Engineer: The surface this binder covers on its target, a DUF3106 domain-containing protein, is a helical face of leucines and a tryptophan, bordered by arginines and loops. The binder is an 81-residue minibinder with two helices.

Target sequence: MAPSILRSRAVLALAGVLVLSAGSGFSKPQKGGVGGPVVDALSRLTPAQRTEYLQGLRSMEETRSAERLQQLDQAQSCLSKAGSPTAVSACWKSLMAESQKSRVAQAQQHQALAQRFGLPEGGKKKQ

Starting design: SVFLEHYQLQNRIMDSYEAQMSSLKRQIDAVEEALEDGEISAAEAKRQIQALKQQMAQLVQDFQDRMEREFDKFMARVDAQ

Computed backbone of the complex, before any changes:
């Protein structure tokens, strides 16, 4: 028995975008492995470079938080006009579309920051 | 409140999924490096990468299933209003 096409469409769009963008940042801490390469690369940076990298990470978290609050403000405006469960569902779908767009942009920013400091990009080793 | 709670829950689910998927992709990179360094055979690398890709497929399915369950719960609460 296959999942319903309507159920899959909404979740598939979210999962599809997140699958494509989920290739950055985190590492396994073993055997020169995924977590090891990030720590090793950070160890090779100067203290000034590590500070700059962390400032970049902080700036991205501030942007992420601001975008999420803005998305909720937009959703509140949408919901204030919604008169039915169908209209509420449409507001939710719009919120999720903006959330997906924001998450893709954030992943690209993390990738660019990692490249600037020579850090592993997750799933890729070289240009 | 119901909307905000669901939004916060979905963000936690998506954040967890992204972290786990990124970790699996980096584990594949580690296997490829071990192969290049001569620490494992090509047959062993292929086996480990296939296992990791199966875990990625399961993670996607688990994520989709959870997102659908939570959306259905959310809409049931919305319909009850």
């Amino acid at each position: 028995m296959a999942p319903s096409i309507l159920r899959s469409r909404a979740v598939l769009a979210l999962a599809g975008v997140l699958v494509l963008s989920a290739g950055s940042g985190f590492s396994k801490p073993q055997k020169g492995g995924v977590g090891g390469p990030v720590v090793d690369a950070l160890s090779r940076l100067t203290p000034a470079q590590r500070t700059e990298y962390l400032q970049g990470l902080r700036s991205m978290e501030e942007t992420r938080s601001a975008e999420r609050l803005q998305q909720l403000d937009q959703a509140q405006s949408c919901l204030s006009k919604a008169g039915s469960p169908t209209a509420v569902s449409a507001c939710w779908k719009s919120l999720m579309a903006e959330s997906q767009k924001s998450r893709v942009a954030q992943a690209q920013q993390h990738q660019a920051l990692a490249q600037r400091f020579g850090l592993p990009e997750g799933g890729k080793k070289k240009q | 409140s119901v909307f905000l709670e669901h939004y916060q829950l979905q963000n936690r689910i998506m954040d967890s999924y992204e972290a786990q998927m990124s970790s699996l992709k980096r584990q594949i990179d580690a296997v490829e490096e071990a192969l290049e360094d001569g620490e494992i055979s090509a047959a062993e690398a292929k086996r480990q990468i296939q296992a990791l890709k199966q875990q990625m497929a399961q993670l996607v399915q688990d994520f989709q299933d959870r997102m659908e369950r939570e959306f259905d719960k959310f809409m049931a609460r919305v319909d009850a209003q």

How is each change judged?

Analyst: Against the reference, meaning the best design so far. Structures and outcomes alike are computed, and none is measured in an experiment.

Engineer: Does E68->I, in the binder's second helix, enhance binding?

Analyst: No, it reduces predicted binding. Binder E68 forms a salt bridge with target R7, which an uncharged isoleucine cannot do. That is a plausible cause, though the variant has no reliable placement on the target. The starting design stays the reference.

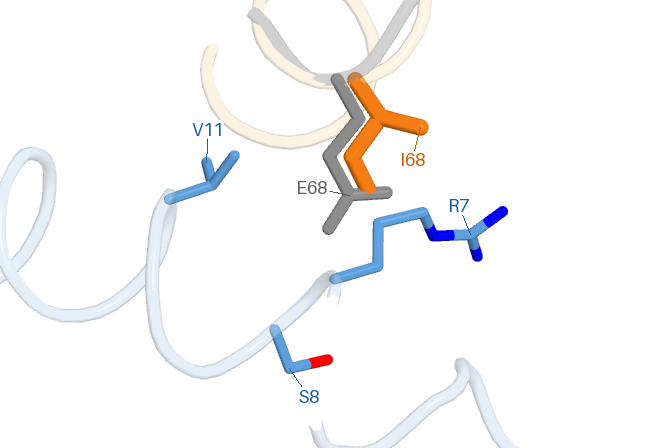
E68->I is overlaid on the earlier pose, with the old side chain gray, the new one orange, and target R7, S8 and V11 blue. These views use one predicted model apiece and draw its polar contacts as dashes; a bond that most other predictions lack is treated as absent in the text.

Engineer: Rate F74->Y, further along that helix, as positive, negative or null for affinity.

Analyst: Strongly negative, by prediction. Binder F74 rests against target V88 and W92, and with tyrosine the binder's position becomes uncertain. The only addition is a hydroxyl, so this greasy patch probably lacks the room or a hydrogen-bond partner for it.

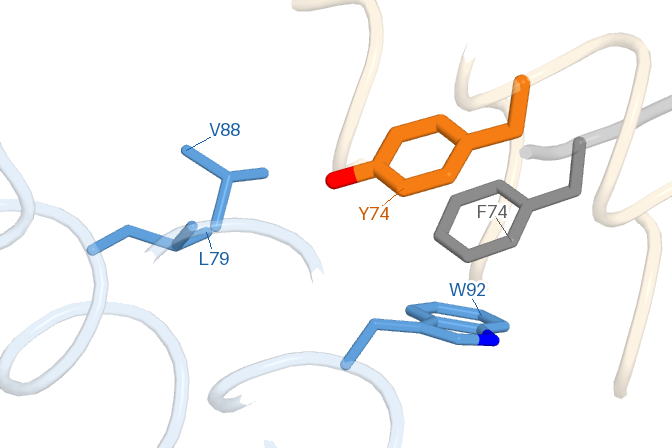
F74->Y is shown with target L79, V88 and W92.

Engineer: Does F3->P, early in the first helix, retain, exceed or fall short of the reference's binding?

Analyst: It is predicted to fall far short. The ring of binder F3 nestles among target A75, L79, W92 and L95. The variant has no convincing bound arrangement, presumably because proline's small ring cannot span that hydrophobic cluster.

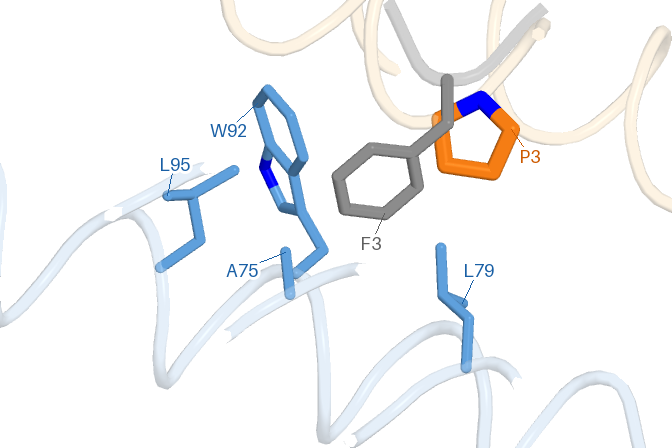
F3->P is overlaid on the earlier pose beside target A75, L79, W92 and L95.

Engineer: Where does R26->N, later in the first helix, land relative to the reference?

Analyst: About on par in predicted binding. Binder R26 hydrogen-bonds to the backbone of target G25, while asparagine only grazes target E121 in a shifted pose. That bond appears dispensable, but the change is not carried forward.

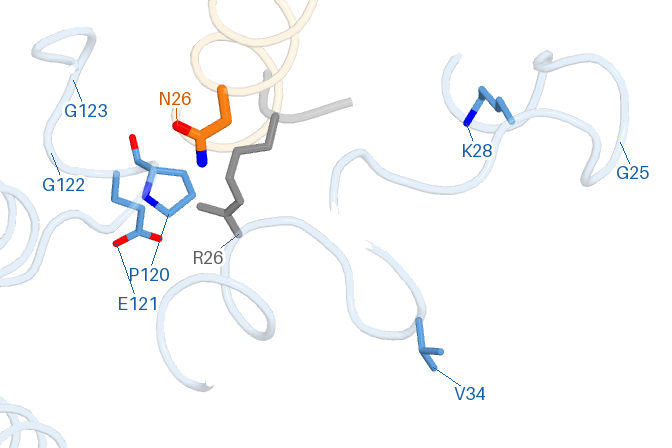
R26->N is shown with target G25, K28 and P120 through G123.

Engineer: Is D29->N, one turn along, expected to increase affinity?

Analyst: No, little difference is expected. Binder D29 hydrogen-bonds to the backbone of target G123. With asparagine the binder shifts and this position has no lasting partner, which suggests the loop contact contributes little. The reference keeps D29.

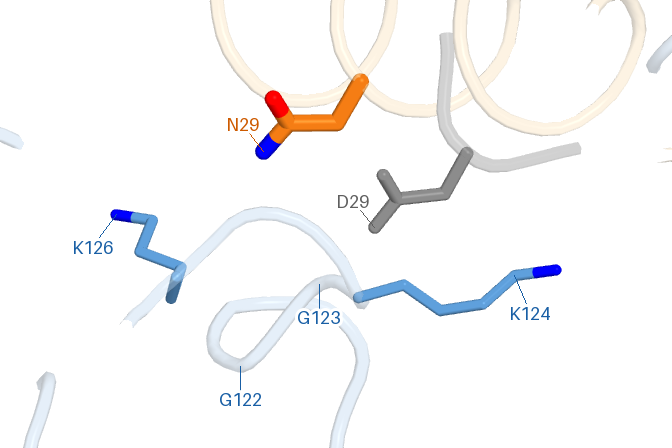
D29->N is shown with target G122, G123, K124 and K126.

Engineer: Does Y17->L, midway along the first helix, enhance binding?

Analyst: No, it sharply reduces predicted binding. Binder Y17 lies against target L18 and V19, and the leucine variant cannot be placed with confidence. Hydrophobicity alone seems insufficient, so tyrosine's reach, flat ring or hydroxyl may matter.

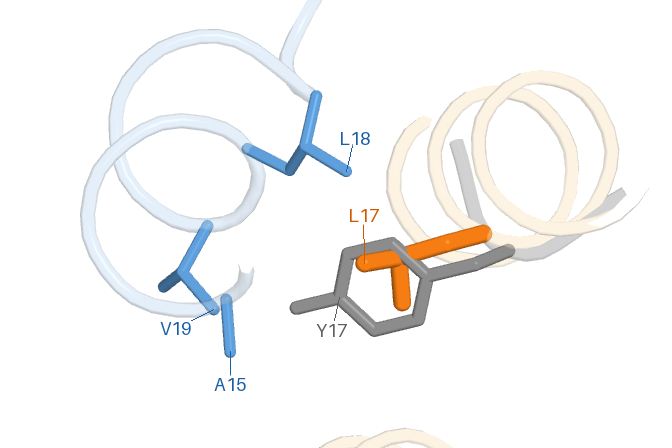
Y17->L is overlaid on the earlier pose beside target A15, L18 and V19.

Engineer: Is F63->T, in the second helix, positive, negative or null for affinity?

Analyst: Positive, according to the prediction, and it becomes the reference. Binder F63 contacts target A15 and L18, whereas threonine meets target L14 in a shifted pose. Binder F3 also gains target V88 and C91, and binder E18 gains target V17. The smaller side chain may let the whole binder seat better.

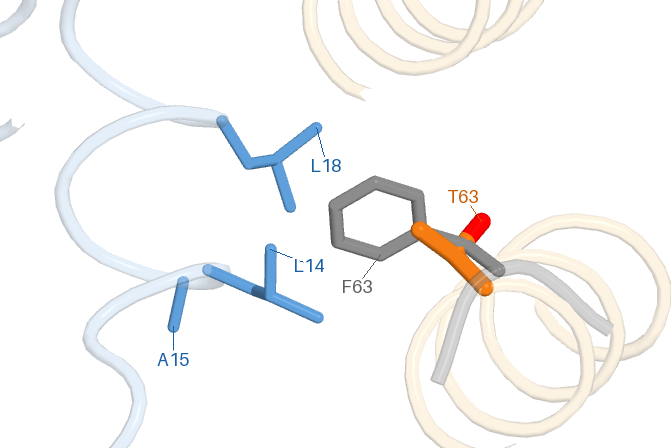
F63->T is shown with target L14, A15 and L18.

Engineer: With T63 in place, does Y7->S in the first helix retain, exceed or fall short of the reference's binding?

Analyst: It falls far short in modelled binding. Binder Y7 hydrogen-bonds to target Q71 and presses against target L72, W92, L95 and M96. Serine gives no dependable pose and probably leaves that hydrophobic surface uncovered.

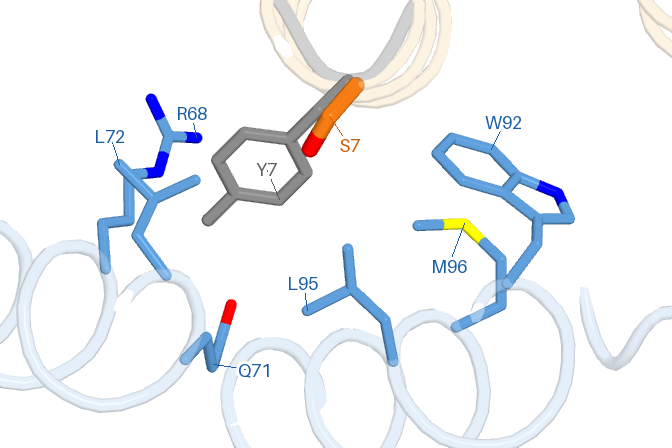
Y7->S is overlaid on the earlier pose beside target Q71, L72, W92, L95 and M96.

Engineer: Where does E33->D, late in the first helix, land?

Analyst: Above the reference in predicted binding, so it is carried forward with T63. Binder E33 has no consistent partner, but aspartate forms a salt bridge with target K124. The charge is the same, so the shorter side chain may simply present it better to this lysine-rich loop. Binder R26 loses a contact with target S27.

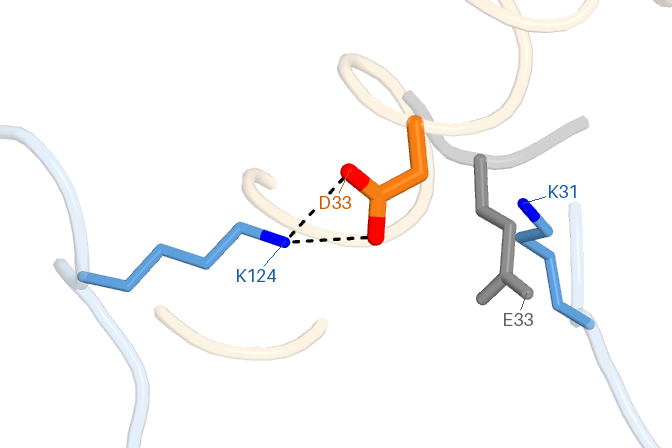
E33->D is shown with target K31 and K124.

Engineer: Is Y7->W expected to increase affinity over this new reference?

Analyst: No, it is expected to stay about level, and Y7 remains. Tryptophan keeps target L72, W92 and L95, adds R68 and S99, and touches Q71 without the hydrogen bond. Both it and binder Q10 lose target M96. A large aromatic ring seems to matter more here than the hydroxyl.

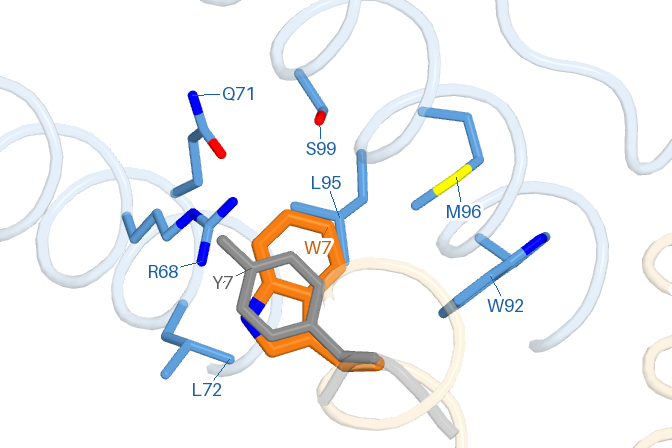
Y7->W is shown with target R68, Q71, L72, W92, L95, M96 and S99.

Engineer: Does Q64->F, in the second helix, enhance binding?

Analyst: No, computed binding drops steeply. Binder Q64 sits against target L12 and L14, while the variant has no well-defined position. Those leucines might seem to suit phenylalanine, so the contacts alone do not explain the loss.

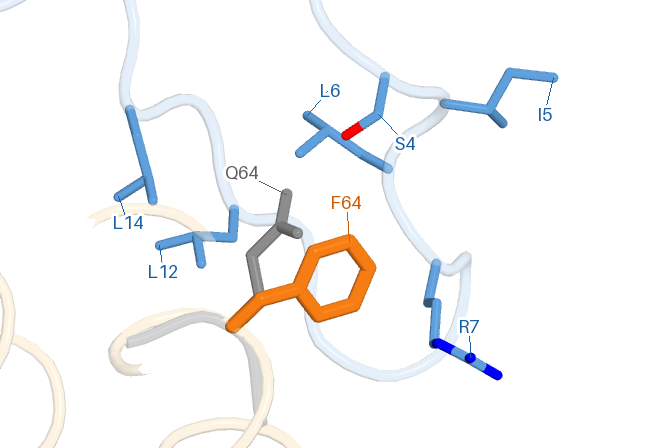
Q64->F is overlaid on the earlier pose beside target L6, R7, L12 and L14.

Engineer: Rate Y7->R as positive, negative or null.

Analyst: Strongly negative for predicted affinity, with no trustworthy pose. Arginine is long, but it would bring a charge to where binder Y7 meets target L72, W92, L95 and M96. Taken with the serine and tryptophan steps, this suggests the site needs uncharged aromatic bulk.

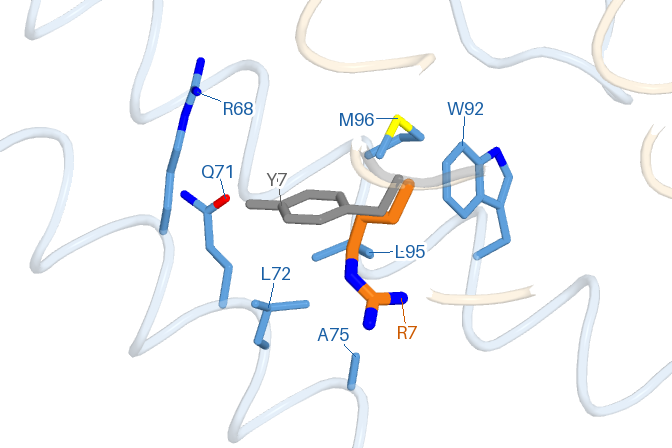
Y7->R is overlaid on the earlier pose beside target R68, Q71, L72, W92 and L95.

Engineer: Now that the binder carries T63 and D33, does Y17->L retain, exceed or fall short of its binding?

Analyst: It is again predicted to fall far short. In this reference, binder Y17 leans on target L14 and hydrogen-bonds to its backbone. Leucine instead meets target W92, with the binder in a different pose. Tyrosine may help hold the binder in register, although this hydrogen bond cannot account for the earlier step, where it is absent.

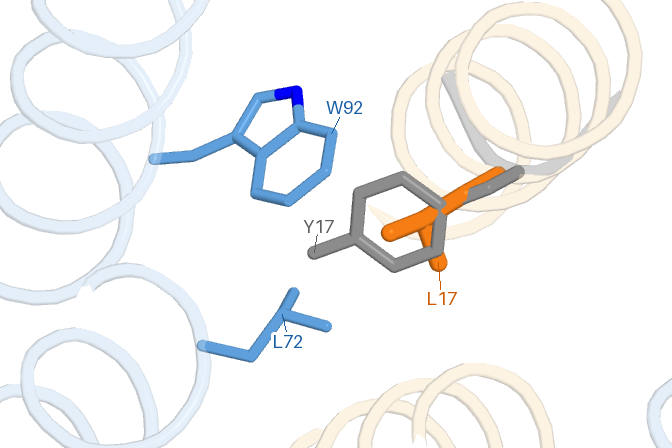
Y17->L is shown with target L72 and W92, the old binder overlaid on the new pose.

Engineer: Where does the neighboring change, E18->R, land?

Analyst: Far below the reference in predicted binding. Binder E18 touches target V17 and V19 and forms a salt bridge with target R103. The variant's placement is unresolved, but reversing the charge probably turns that attraction into repulsion.

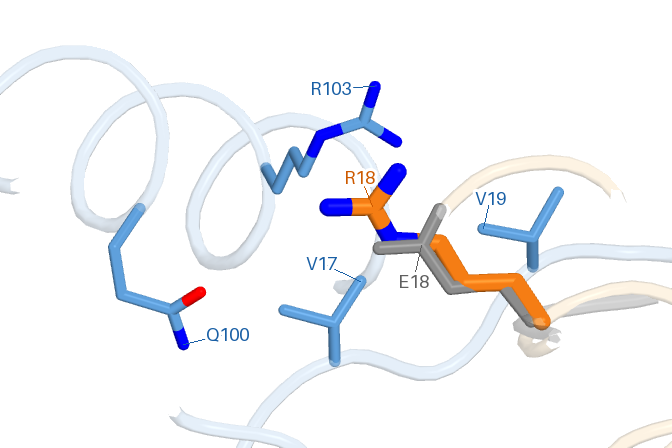
E18->R is overlaid on the earlier pose beside target V17, V19, Q100 and R103.

Engineer: Is Q64->I expected to increase affinity?

Analyst: No, a large decrease is expected. Binder Q64 contacts target L12 and L14, and isoleucine, like phenylalanine, yields no credible complex. Two differently shaped hydrophobic residues fare badly, so glutamine's polar tip or flexibility may matter, though the contacts do not show which.

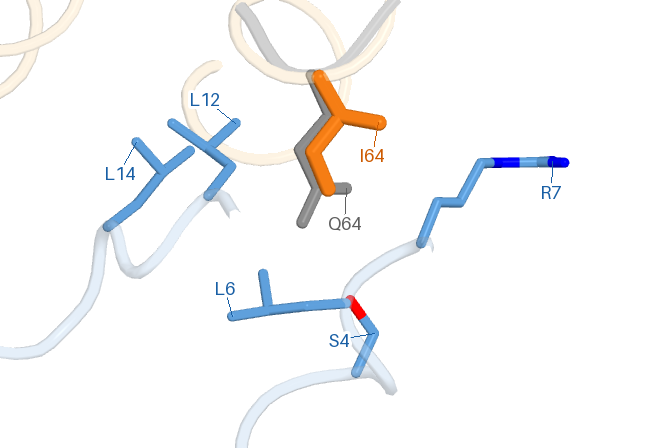
Q64->I is overlaid on the earlier pose beside target L6, R7, L12 and L14.

Engineer: Does Q10->W, in the first helix, enhance binding?

Analyst: Yes, it enhances predicted binding and joins the reference. Binder Q10 touches target W92 and M96, and tryptophan keeps both while reaching target S99. Its broad ring probably covers this largely nonpolar patch more fully. Elsewhere, binder M67 gains target V11. The improvement comes despite binder L4 leaving target L72, binder N11 leaving target R68, and binder Y7 losing its hydrogen bond to target Q71.

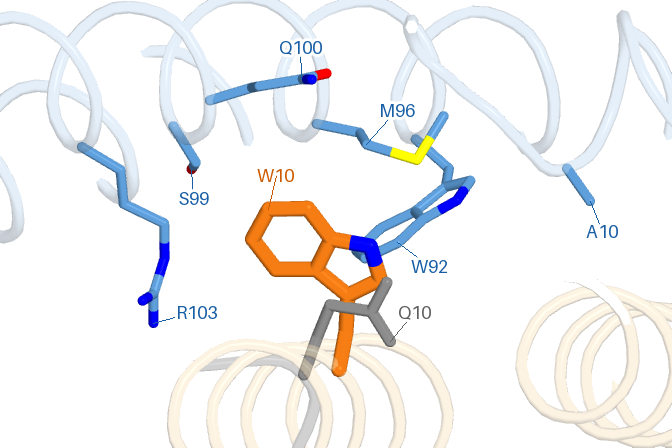
Q10->W is shown with target W92, M96, S99, Q100 and R103.

Engineer: Is M67->L, in the second helix, positive, negative or null?

Analyst: Most likely null for predicted affinity, so M67 stays. Leucine gives up methionine's contact with target V11 and finds no steady replacement, while binder W10 gains target R103. Either the lost contact is minor or the new one offsets it.

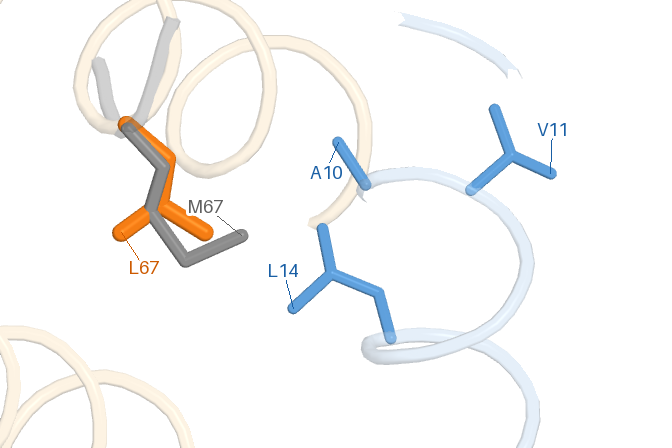
M67->L is shown with target A10, V11 and L14.

Engineer: Which design ranks best overall?

Analyst: The one carrying F63->T, E33->D and Q10->W. Its predicted binding is far better than the starting design's, and its interface is modelled with confidence.

Its sequence is: SVFLEHYQLWNRIMDSYEAQMSSLKRQIDAVEDALEDGEISAAEAKRQIQALKQQMAQLVQDTQDRMEREFDKFMARVDAQ

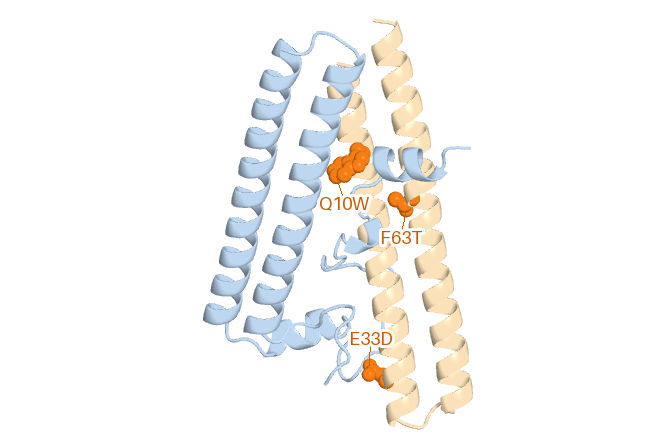
The whole final complex has the target in pale blue, the binder in pale orange, and the side chains that differ from the start as orange spheres.

Engineer: What does this target want from a binder?

Analyst: The predictions favor aromatic side chains around target W92: phenylalanine at binder positions 3 and 74, tyrosine or tryptophan at 7, and tryptophan at 10. Around target L14 they favor a more polar set, binder Y17, Q64 and the small T63.

They also favor acidic residues facing the target's positive charges. Binder E18 pairs with target R103, as does the untested D15. Binder D33 pairs with a loop lysine, target K124 at first and K28 in the final design, so its exact partner is less certain. The changes tried at binder positions 26, 29 and 67 make little difference.

On the binder, the predictions argue against proline at 3, serine or arginine at 7, leucine at 17, a positive charge at 18, isoleucine or phenylalanine at 64, isoleucine at 68, and even an added hydroxyl at 74.